# Reading the interface of a minibinder and a MarR regulator

The target is a DNA-binding MarR family transcriptional regulator from Sphingomonadales.

Target sequence: MSDASLSGWMRALVGYVRSGEPDLTNRQMALLMIVYLTPGPHTVRGLARVLGVSKPVVTRALNTLGALGYLRRERDQDDRRNVFVVRTSSGADFLEGFKRNIRGSERGGDRDPDRRPALGQLAHAHR

Starting minibinder: SERYVLAFAAAAVAFDTGDDDRLRRRLRALGFSDEEIEEIVEATRLSRRVNAAFRRRGGRRFYPFFIPHQLGVLDEIARRRAQ

Co-folded model of the target and the binder:
Amino acid sequence: MSDASLSGWMRALVGYVRSGEPDLTNRQMALLMIVYLTPGPHTVRGLARVLGVSKPVVTRALNTLGALGYLRRERDQDDRRNVFVVRTSSGADFLEGFKRNIRGSERGGDRDPDRRPALGQLAHAHR
Amino acid sequence: SERYVLAFAAAAVAFDTGDDDRLRRRLRALGFSDEEIEEIVEATRLSRRVNAAFRRRGGRRFYPFFIPHQLGVLDEIARRRAQ
Repeated sequence: MSDASLSGWMRALVGYVRSGEPDLTNRQMALLMIVYLTPGPHTVRGLARVLGVSKPVVTRALNTLGALGYLRRERDQDDRRNVFVVRTSSGADFLEGFKRNIRGSERGGDRDPDRRPALGQLAHAHR
Repeated sequence: SERYVLAFAAAAVAFDTGDDDRLRRRLRALGFSDEEIEEIVEATRLSRRVNAAFRRRGGRRFYPFFIPHQLGVLDEIARRRAQ
């Protein structure tokens, strides 16, 4: 692990801690990113399959993310056992703030081109 | 497409469970090479070790290192593919 790589990770971590945003578990963050960054529709059943975890694990994560306002659940009118998971403006704002923290967003004159945020690179890689 | 988001999600599950063989299988299904797969697995193992050290010191469940580290690994893989 290079010093430059470690320094970038440290800055992203410190930026996230300083942001005051809630500490999410890895599964909560992964679930949030799947819902916002992959095509829908998303269901509790589908997310459990994609993550390779049980539906109760997804439900617990959704309870926390829902309480934070980052996701919403809607019952499927055609199949009451099926629950859609939908985006909110608050969740979108959280991820935009997270992306800015990774990019080191207030570098007006800073010319360090090798400090690209991973989220931005992931979006670019899918073009 | 969505393959890098799904790779991150698979690594996040493996970070919590320790099931690296399942991570390998999922990454292979997503089309990653054996070299890329082992790089992601090793990064996940490193992140777990660092997080365990933080927990011992703070006594909290806190994942301060995994997210930016794992995204950095995926960024490096994508960059090498562009060469």

Every structure and binding effect described here is a computational prediction, not a measurement.

## Binder helices 2 and 4

Problem: Binder Arg22, in helix 2, hydrogen-bonds to the backbone of target Gly52, while Pro68, in helix 4, touches target Ala12. What do the replacements p.Arg22Gln and p.Pro68Met do together?

Solution: They bring a large predicted gain, and this mutant becomes the working design. Gln22 has no stable partner, but Met68 reaches target Ala12, Leu13, Tyr16 and Phe98. Filling this hydrophobic pocket probably helps, although the replacements are not tested separately.

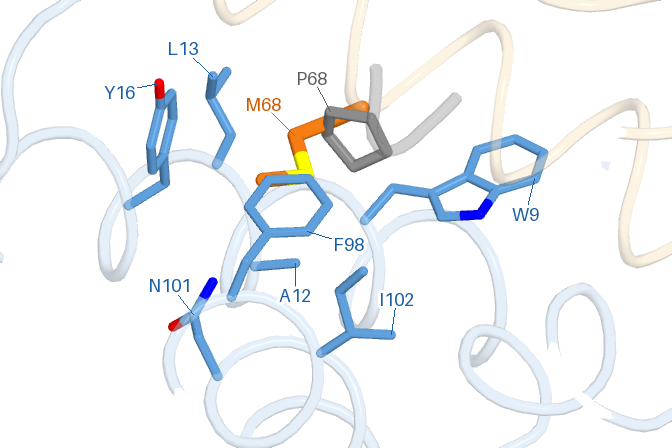
The p.Pro68Met site, with the old side chain gray, the new one orange, and target residues including Ala12, Leu13, Tyr16 and Phe98 blue. Here and below, any dashes link polar atoms that lie close in one sampled model; only those that persist from model to model count as bonds in the text.

Problem: Binder Arg26 hydrogen-bonds to the target backbone at Val50 and Leu51. What happens with p.Arg26His plus p.Gln22Arg, which reverts the unpartnered glutamine?

Solution: The pair is predicted to boost binding, and both are kept. Arg22 regains its bond to target Gly52, while His26 only grazes target Val50. The restored bond may contribute, but histidine's share is unclear.

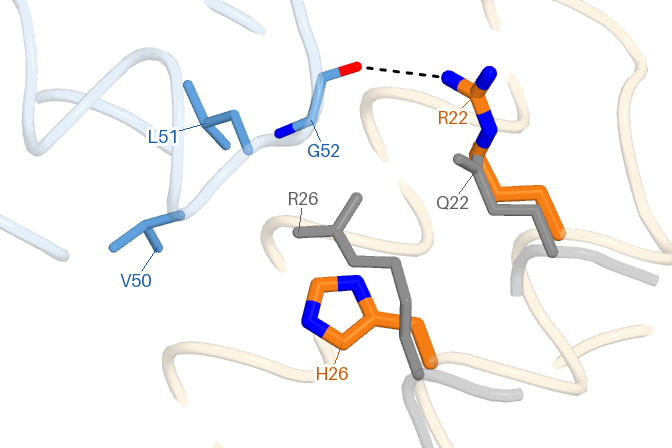
Replacements p.Arg26His and p.Gln22Arg beside target Val50, Leu51 and Gly52.

## The hydrophobic face

Problem: Binder Met68 occupies the hydrophobic pocket, and Ala78 makes no lasting target contact. How do p.Met68Lys and p.Ala78Gln fare?

Solution: The mutant underperforms badly in silico and is dropped. It cannot be placed reliably on the target. The cost of burying lysine's charge is a plausible cause, though Gln78 may contribute.

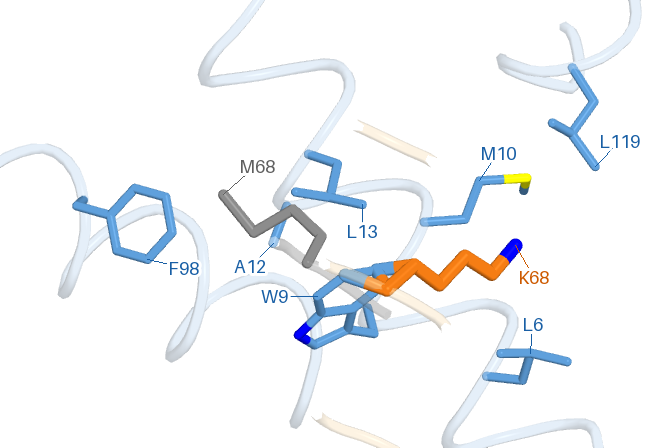
Replacement p.Met68Lys with target Trp9, Ala12, Leu13 and Phe98.

Problem: Binder Ile67 rests against target Met29 and Phe98. What follows from p.Ile67Arg?

Solution: A large predicted loss follows, so isoleucine stays. No dependable binding arrangement emerges, probably because these nonpolar neighbors cannot replace the water that surrounds a charged arginine.

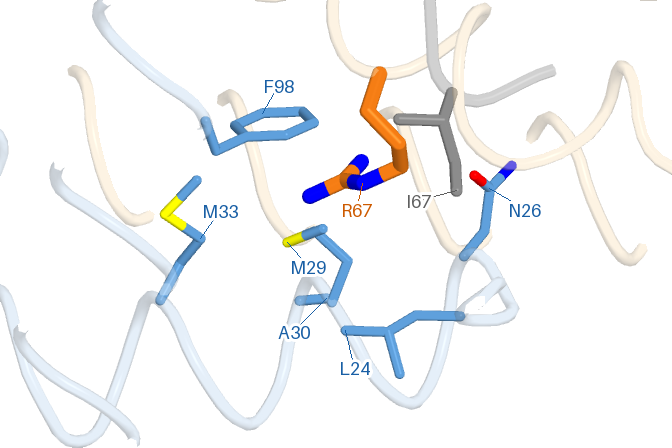
Replacement p.Ile67Arg with target Met29, Met33 and Phe98.

Problem: Binder Val5, in helix 1, sits among target Met33, Ile34, Leu37 and Thr38. Binder Arg79 has no consistent partner. What about p.Val5Leu with p.Arg79Tyr?

Solution: They are predicted to destabilize the complex greatly, and neither is kept. The binder's placement becomes uncertain. Leucine may overfill a valine-sized space, but its effect cannot be separated from tyrosine's.

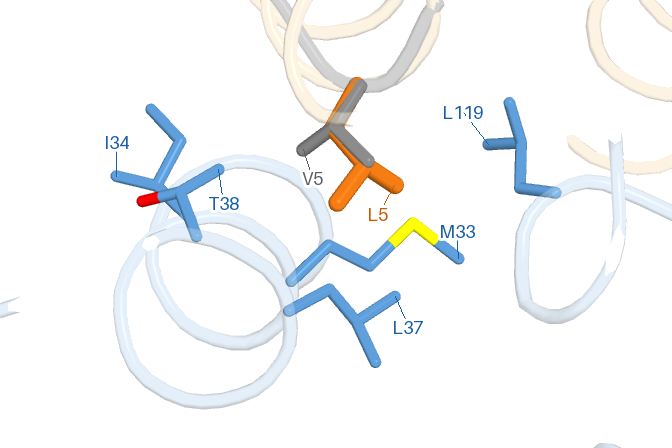
Replacement p.Val5Leu, laid onto the earlier design's pose, with target Met33, Ile34, Leu37 and Thr38.

## Around the rim

Problem: Binder Phe15 brushes target Asn26, and binder Arg22 bonds to target Gly52. What do p.Phe15Leu and p.Arg22Tyr change?

Solution: Predicted binding diminishes sharply, and both are discarded. Leu15 meets target Asn26 and Tyr22 bonds to the backbone of target Leu51, but the binder shifts, and its Met68 loses target Leu13 and Tyr16. The new contacts seem to come at the pocket's expense.

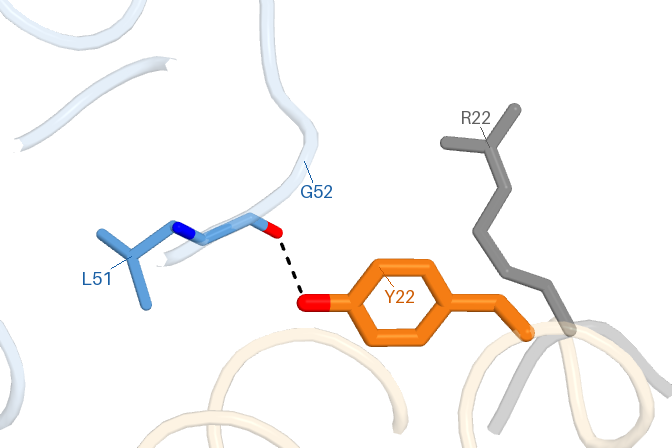
Replacement p.Arg22Tyr beside target Leu51 and Gly52.

Problem: Binder Tyr63 lies along target Leu24, Thr25 and Asn26. What is the effect of removing its hydroxyl with p.Tyr63Phe?

Solution: The predicted loss is large, so tyrosine remains. Phe63 keeps only a glancing contact with target Asn26, suggesting that the hydroxyl helps seat the ring against this partly polar stretch.

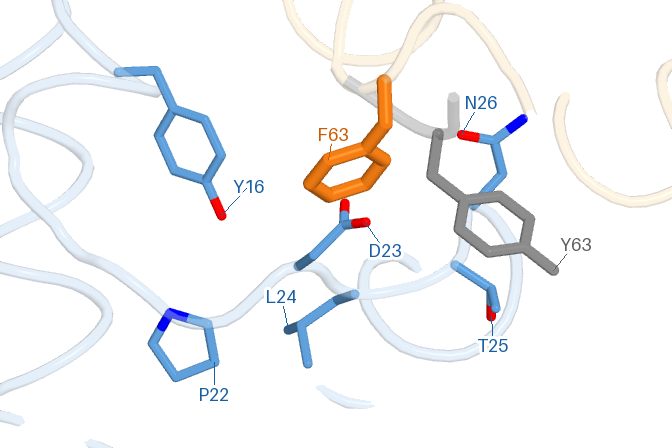
Replacement p.Tyr63Phe near target Leu24, Thr25 and Asn26.

Problem: Binder Pro64, near the start of helix 4, touches target Tyr16, Val17 and Asp23. How does p.Pro64Tyr compare?

Solution: It greatly underperforms the working design in silico and is set aside. Tyr64 touches target Leu13 and Tyr16 but misses Val17 and Asp23, and binder Met68 loses target Leu13. Compact, rigid proline may position this helix end better.

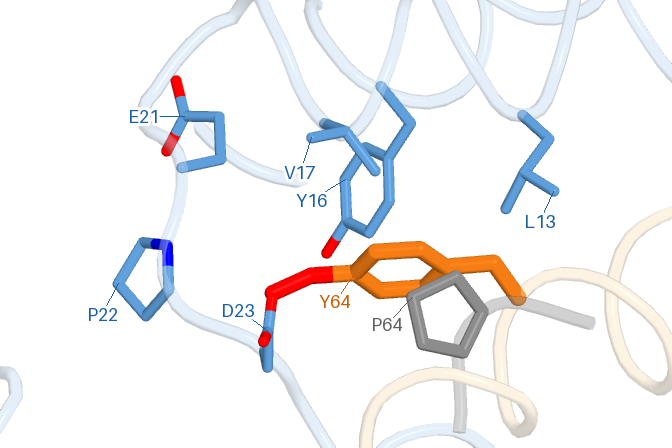
Replacement p.Pro64Tyr among target Leu13, Tyr16, Val17 and Asp23.

Problem: Binder Asp75 touches target Ala118 and lies near the like-charged target Glu106, while binder Arg79 remains unpartnered. What results from p.Asp75Met and p.Arg79Asp?

Solution: The complex is predicted to be strongly destabilized, and neither is adopted. Met75 contacts target Met1, which Asp79 just skims, and binder Pro64 loses target Val17. Any relief of charge repulsion is apparently outweighed.

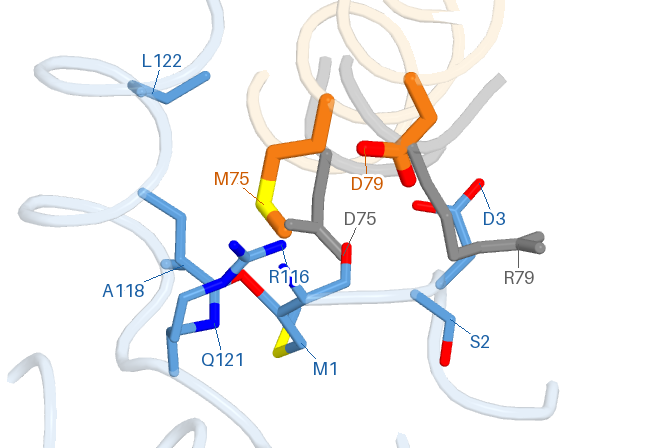
Replacements p.Asp75Met and p.Arg79Asp with target Met1, Ala118 and Leu122.

Problem: Binder Phe15 only grazes target Asn26, and binder Ala78 lacks a regular contact. What do p.Phe15Tyr and p.Ala78Glu bring?

Solution: They bring a large predicted loss and are dropped. Tyr15 settles against target Asn26, Glu78 finds no partner, and binder Pro64 trades target Val17 for Leu13. These small changes do not readily explain the result.

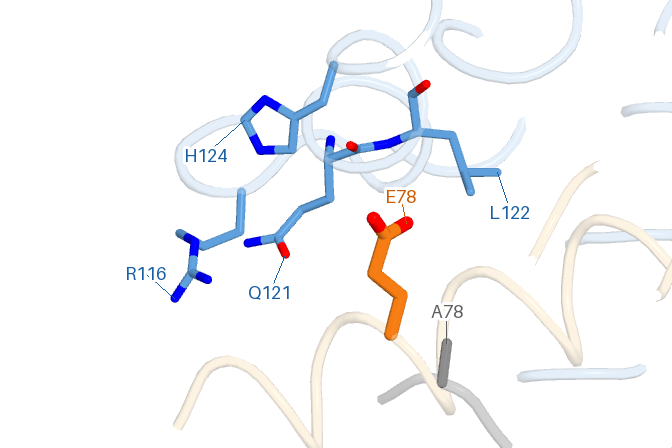
Replacement p.Ala78Glu with target Arg116, Gln121, Leu122 and His124.

## Along helix 4 and its neighbors

Problem: Binder Met68 contacts target Ala12, Leu13, Tyr16 and Phe98. What does p.Met68Phe do?

Solution: It is predicted to stabilize the complex and joins the working design. Phe68 keeps those partners and adds target Trp9 and Ile102. Trp9 now meets binder Leu71 and Asp75 instead of Phe65 and His69. The broad ring probably fills this aromatic-lined pocket more completely.

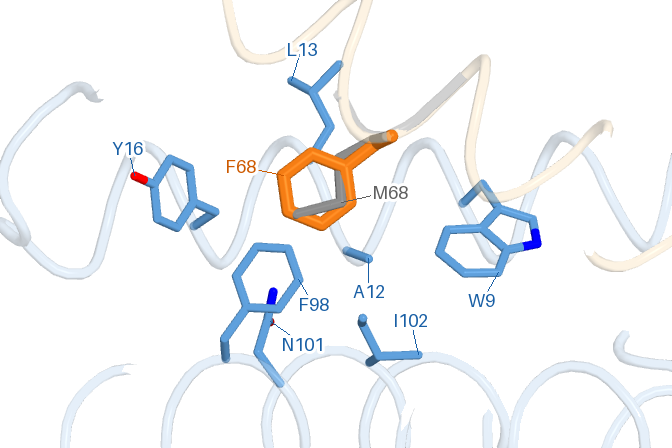
Replacement p.Met68Phe among target Trp9, Leu13, Tyr16, Phe98 and Ile102.

Problem: Binder Phe68 now fills that pocket, and Tyr63 lines target Leu24 through Asn26. How do p.Tyr63Trp and p.Phe68Leu fare?

Solution: They are predicted to diminish binding greatly, so the working design stands. Trp63 moves to target Tyr16 and Asp23, hydrogen-bonding to the latter, while Leu68 falls short of Tyr16. Either change could be responsible.

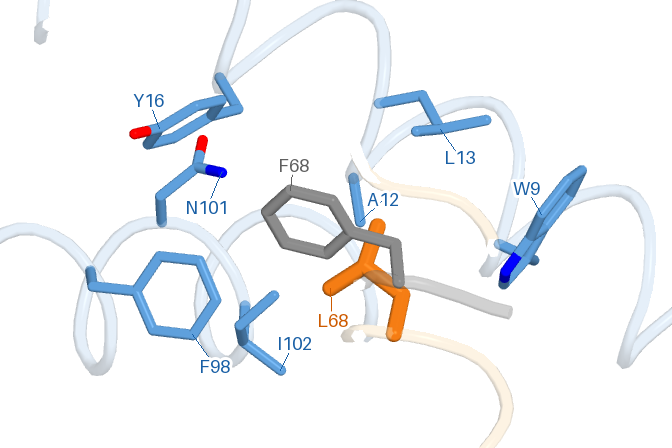
Replacement p.Phe68Leu among target Trp9, Leu13, Tyr16 and Phe98.

Problem: Binder Phe66 leans on target Asn26, and binder Leu71 on target Trp9, Met33 and Phe98. What follows from p.Phe66Thr and p.Leu71Phe?

Solution: A large predicted loss rules the pair out. Thr66 hydrogen-bonds to target Asn26, which binder Tyr63 no longer touches, and Phe71 exchanges target Trp9 for Leu122. The new bond apparently cannot offset the altered packing.

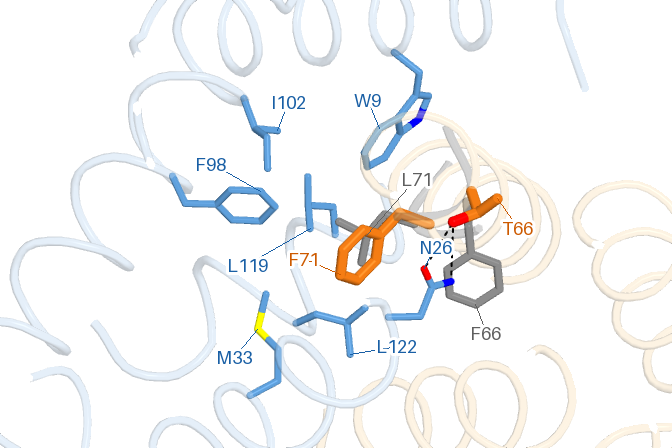
Replacements p.Leu71Phe and p.Phe66Thr with target Trp9, Asn26, Met33, Phe98 and Leu122.

Problem: Binder Glu2 touches target Thr38, and binder Leu71 spans target Trp9, Met33 and Phe98. What about p.Glu2Asp with p.Leu71Tyr?

Solution: This mutant underperforms severely in silico and is not kept. Asp2 still touches target Thr38, but Tyr71 abandons leucine's partners for target Ile102. As with phenylalanine, a ring may fit poorly here, though neither is tested alone.

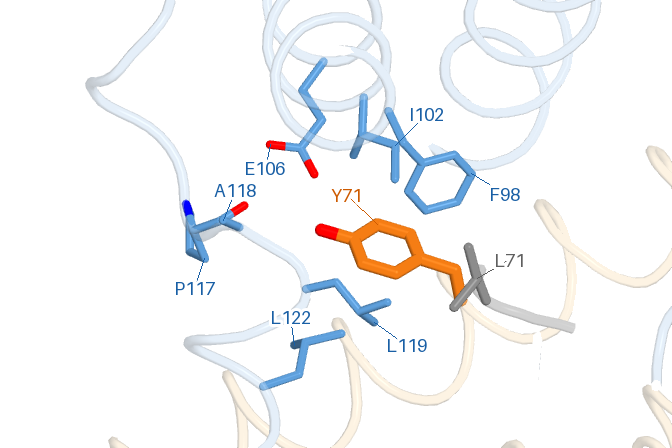
Replacement p.Leu71Tyr near target Phe98, Ile102 and Glu106.

Problem: With binder Tyr63 along target Leu24 through Asn26, and binder Phe68 in the pocket, what do p.Tyr63Ser and p.Phe68Ala do?

Solution: They are predicted to destabilize the complex markedly, so both rings stay. Ser63 bonds to the backbone of target Leu24, while Ala68 retains only target Trp9. The small side chains probably leave space unfilled.

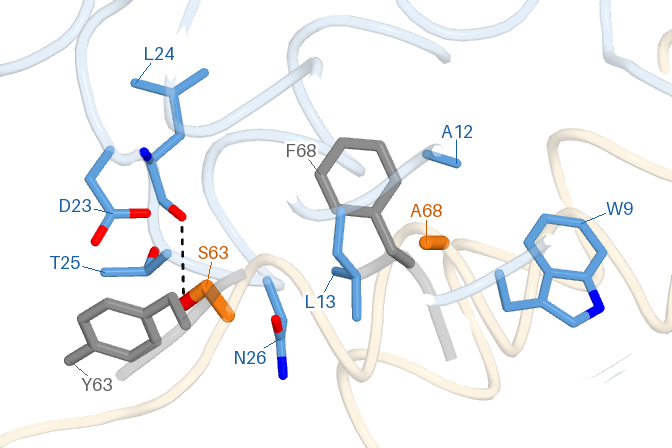
Replacements p.Phe68Ala and p.Tyr63Ser with target Trp9, Leu13, Leu24 and Asn26.

Problem: In the current working design, binder Arg79 lies against target Arg115. What is the effect of p.Arg79Lys?

Solution: Predicted binding is essentially unchanged, and arginine stays. Lys79 touches target Pro117, and binder Glu76 gains a hydrogen bond to target Ser5. This position seems to accept either long, positive side chain.

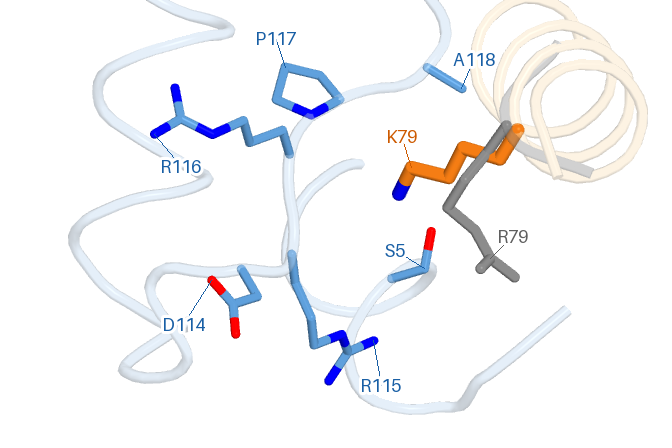
Replacement p.Arg79Lys near target Ser5, Arg115 and Pro117.

## The whole interface

The best design carries p.Arg26His and p.Pro68Phe, with Arg22 restored. It far outperforms the start in silico, and its interface is modelled with confidence.

Final sequence: SERYVLAFAAAAVAFDTGDDDRLRRHLRALGFSDEEIEEIVEATRLSRRVNAAFRRRGGRRFYPFFIFHQLGVLDEIARRRAQ

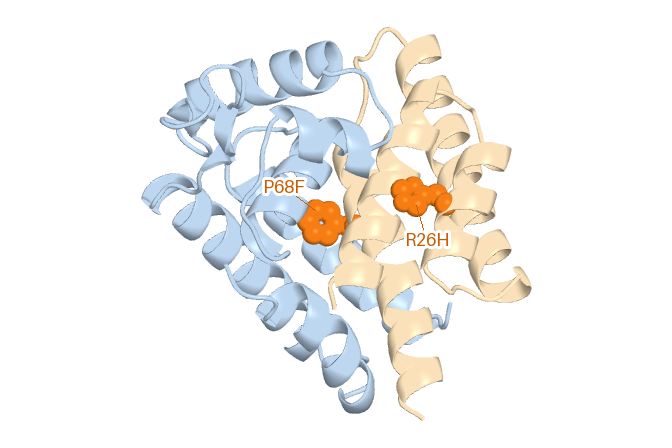
The final complex, with the target pale blue, the binder pale orange, and side chains that differ from the start as orange spheres.

The predictions favor a closely fitted hydrophobic center. Binder position 68 does best with phenylalanine, in the pocket formed by target Trp9, Ala12, Leu13, Tyr16, Phe98 and Ile102. Beside it, aliphatic binder Ile67 and Leu71 cover target Met29, Met33 and Phe98. From helix 1, compact Val5 and aromatic Phe8 extend the nonpolar surface.

At the rim, the predictions favor binder Tyr63 with its hydroxyl and Pro64, each supported by a single replacement. The favored design also keeps Arg22 bonded to the backbone of target Gly52, Phe66 against target Asn26, and an untested salt bridge from Asp16 to target Arg27.

The predictions argue against charge in the hydrophobic center, most directly at binder position 67. Paired replacements also caution against enlarging Val5, placing a ring at 71, shrinking Phe68, or giving up packing for a new hydrogen bond.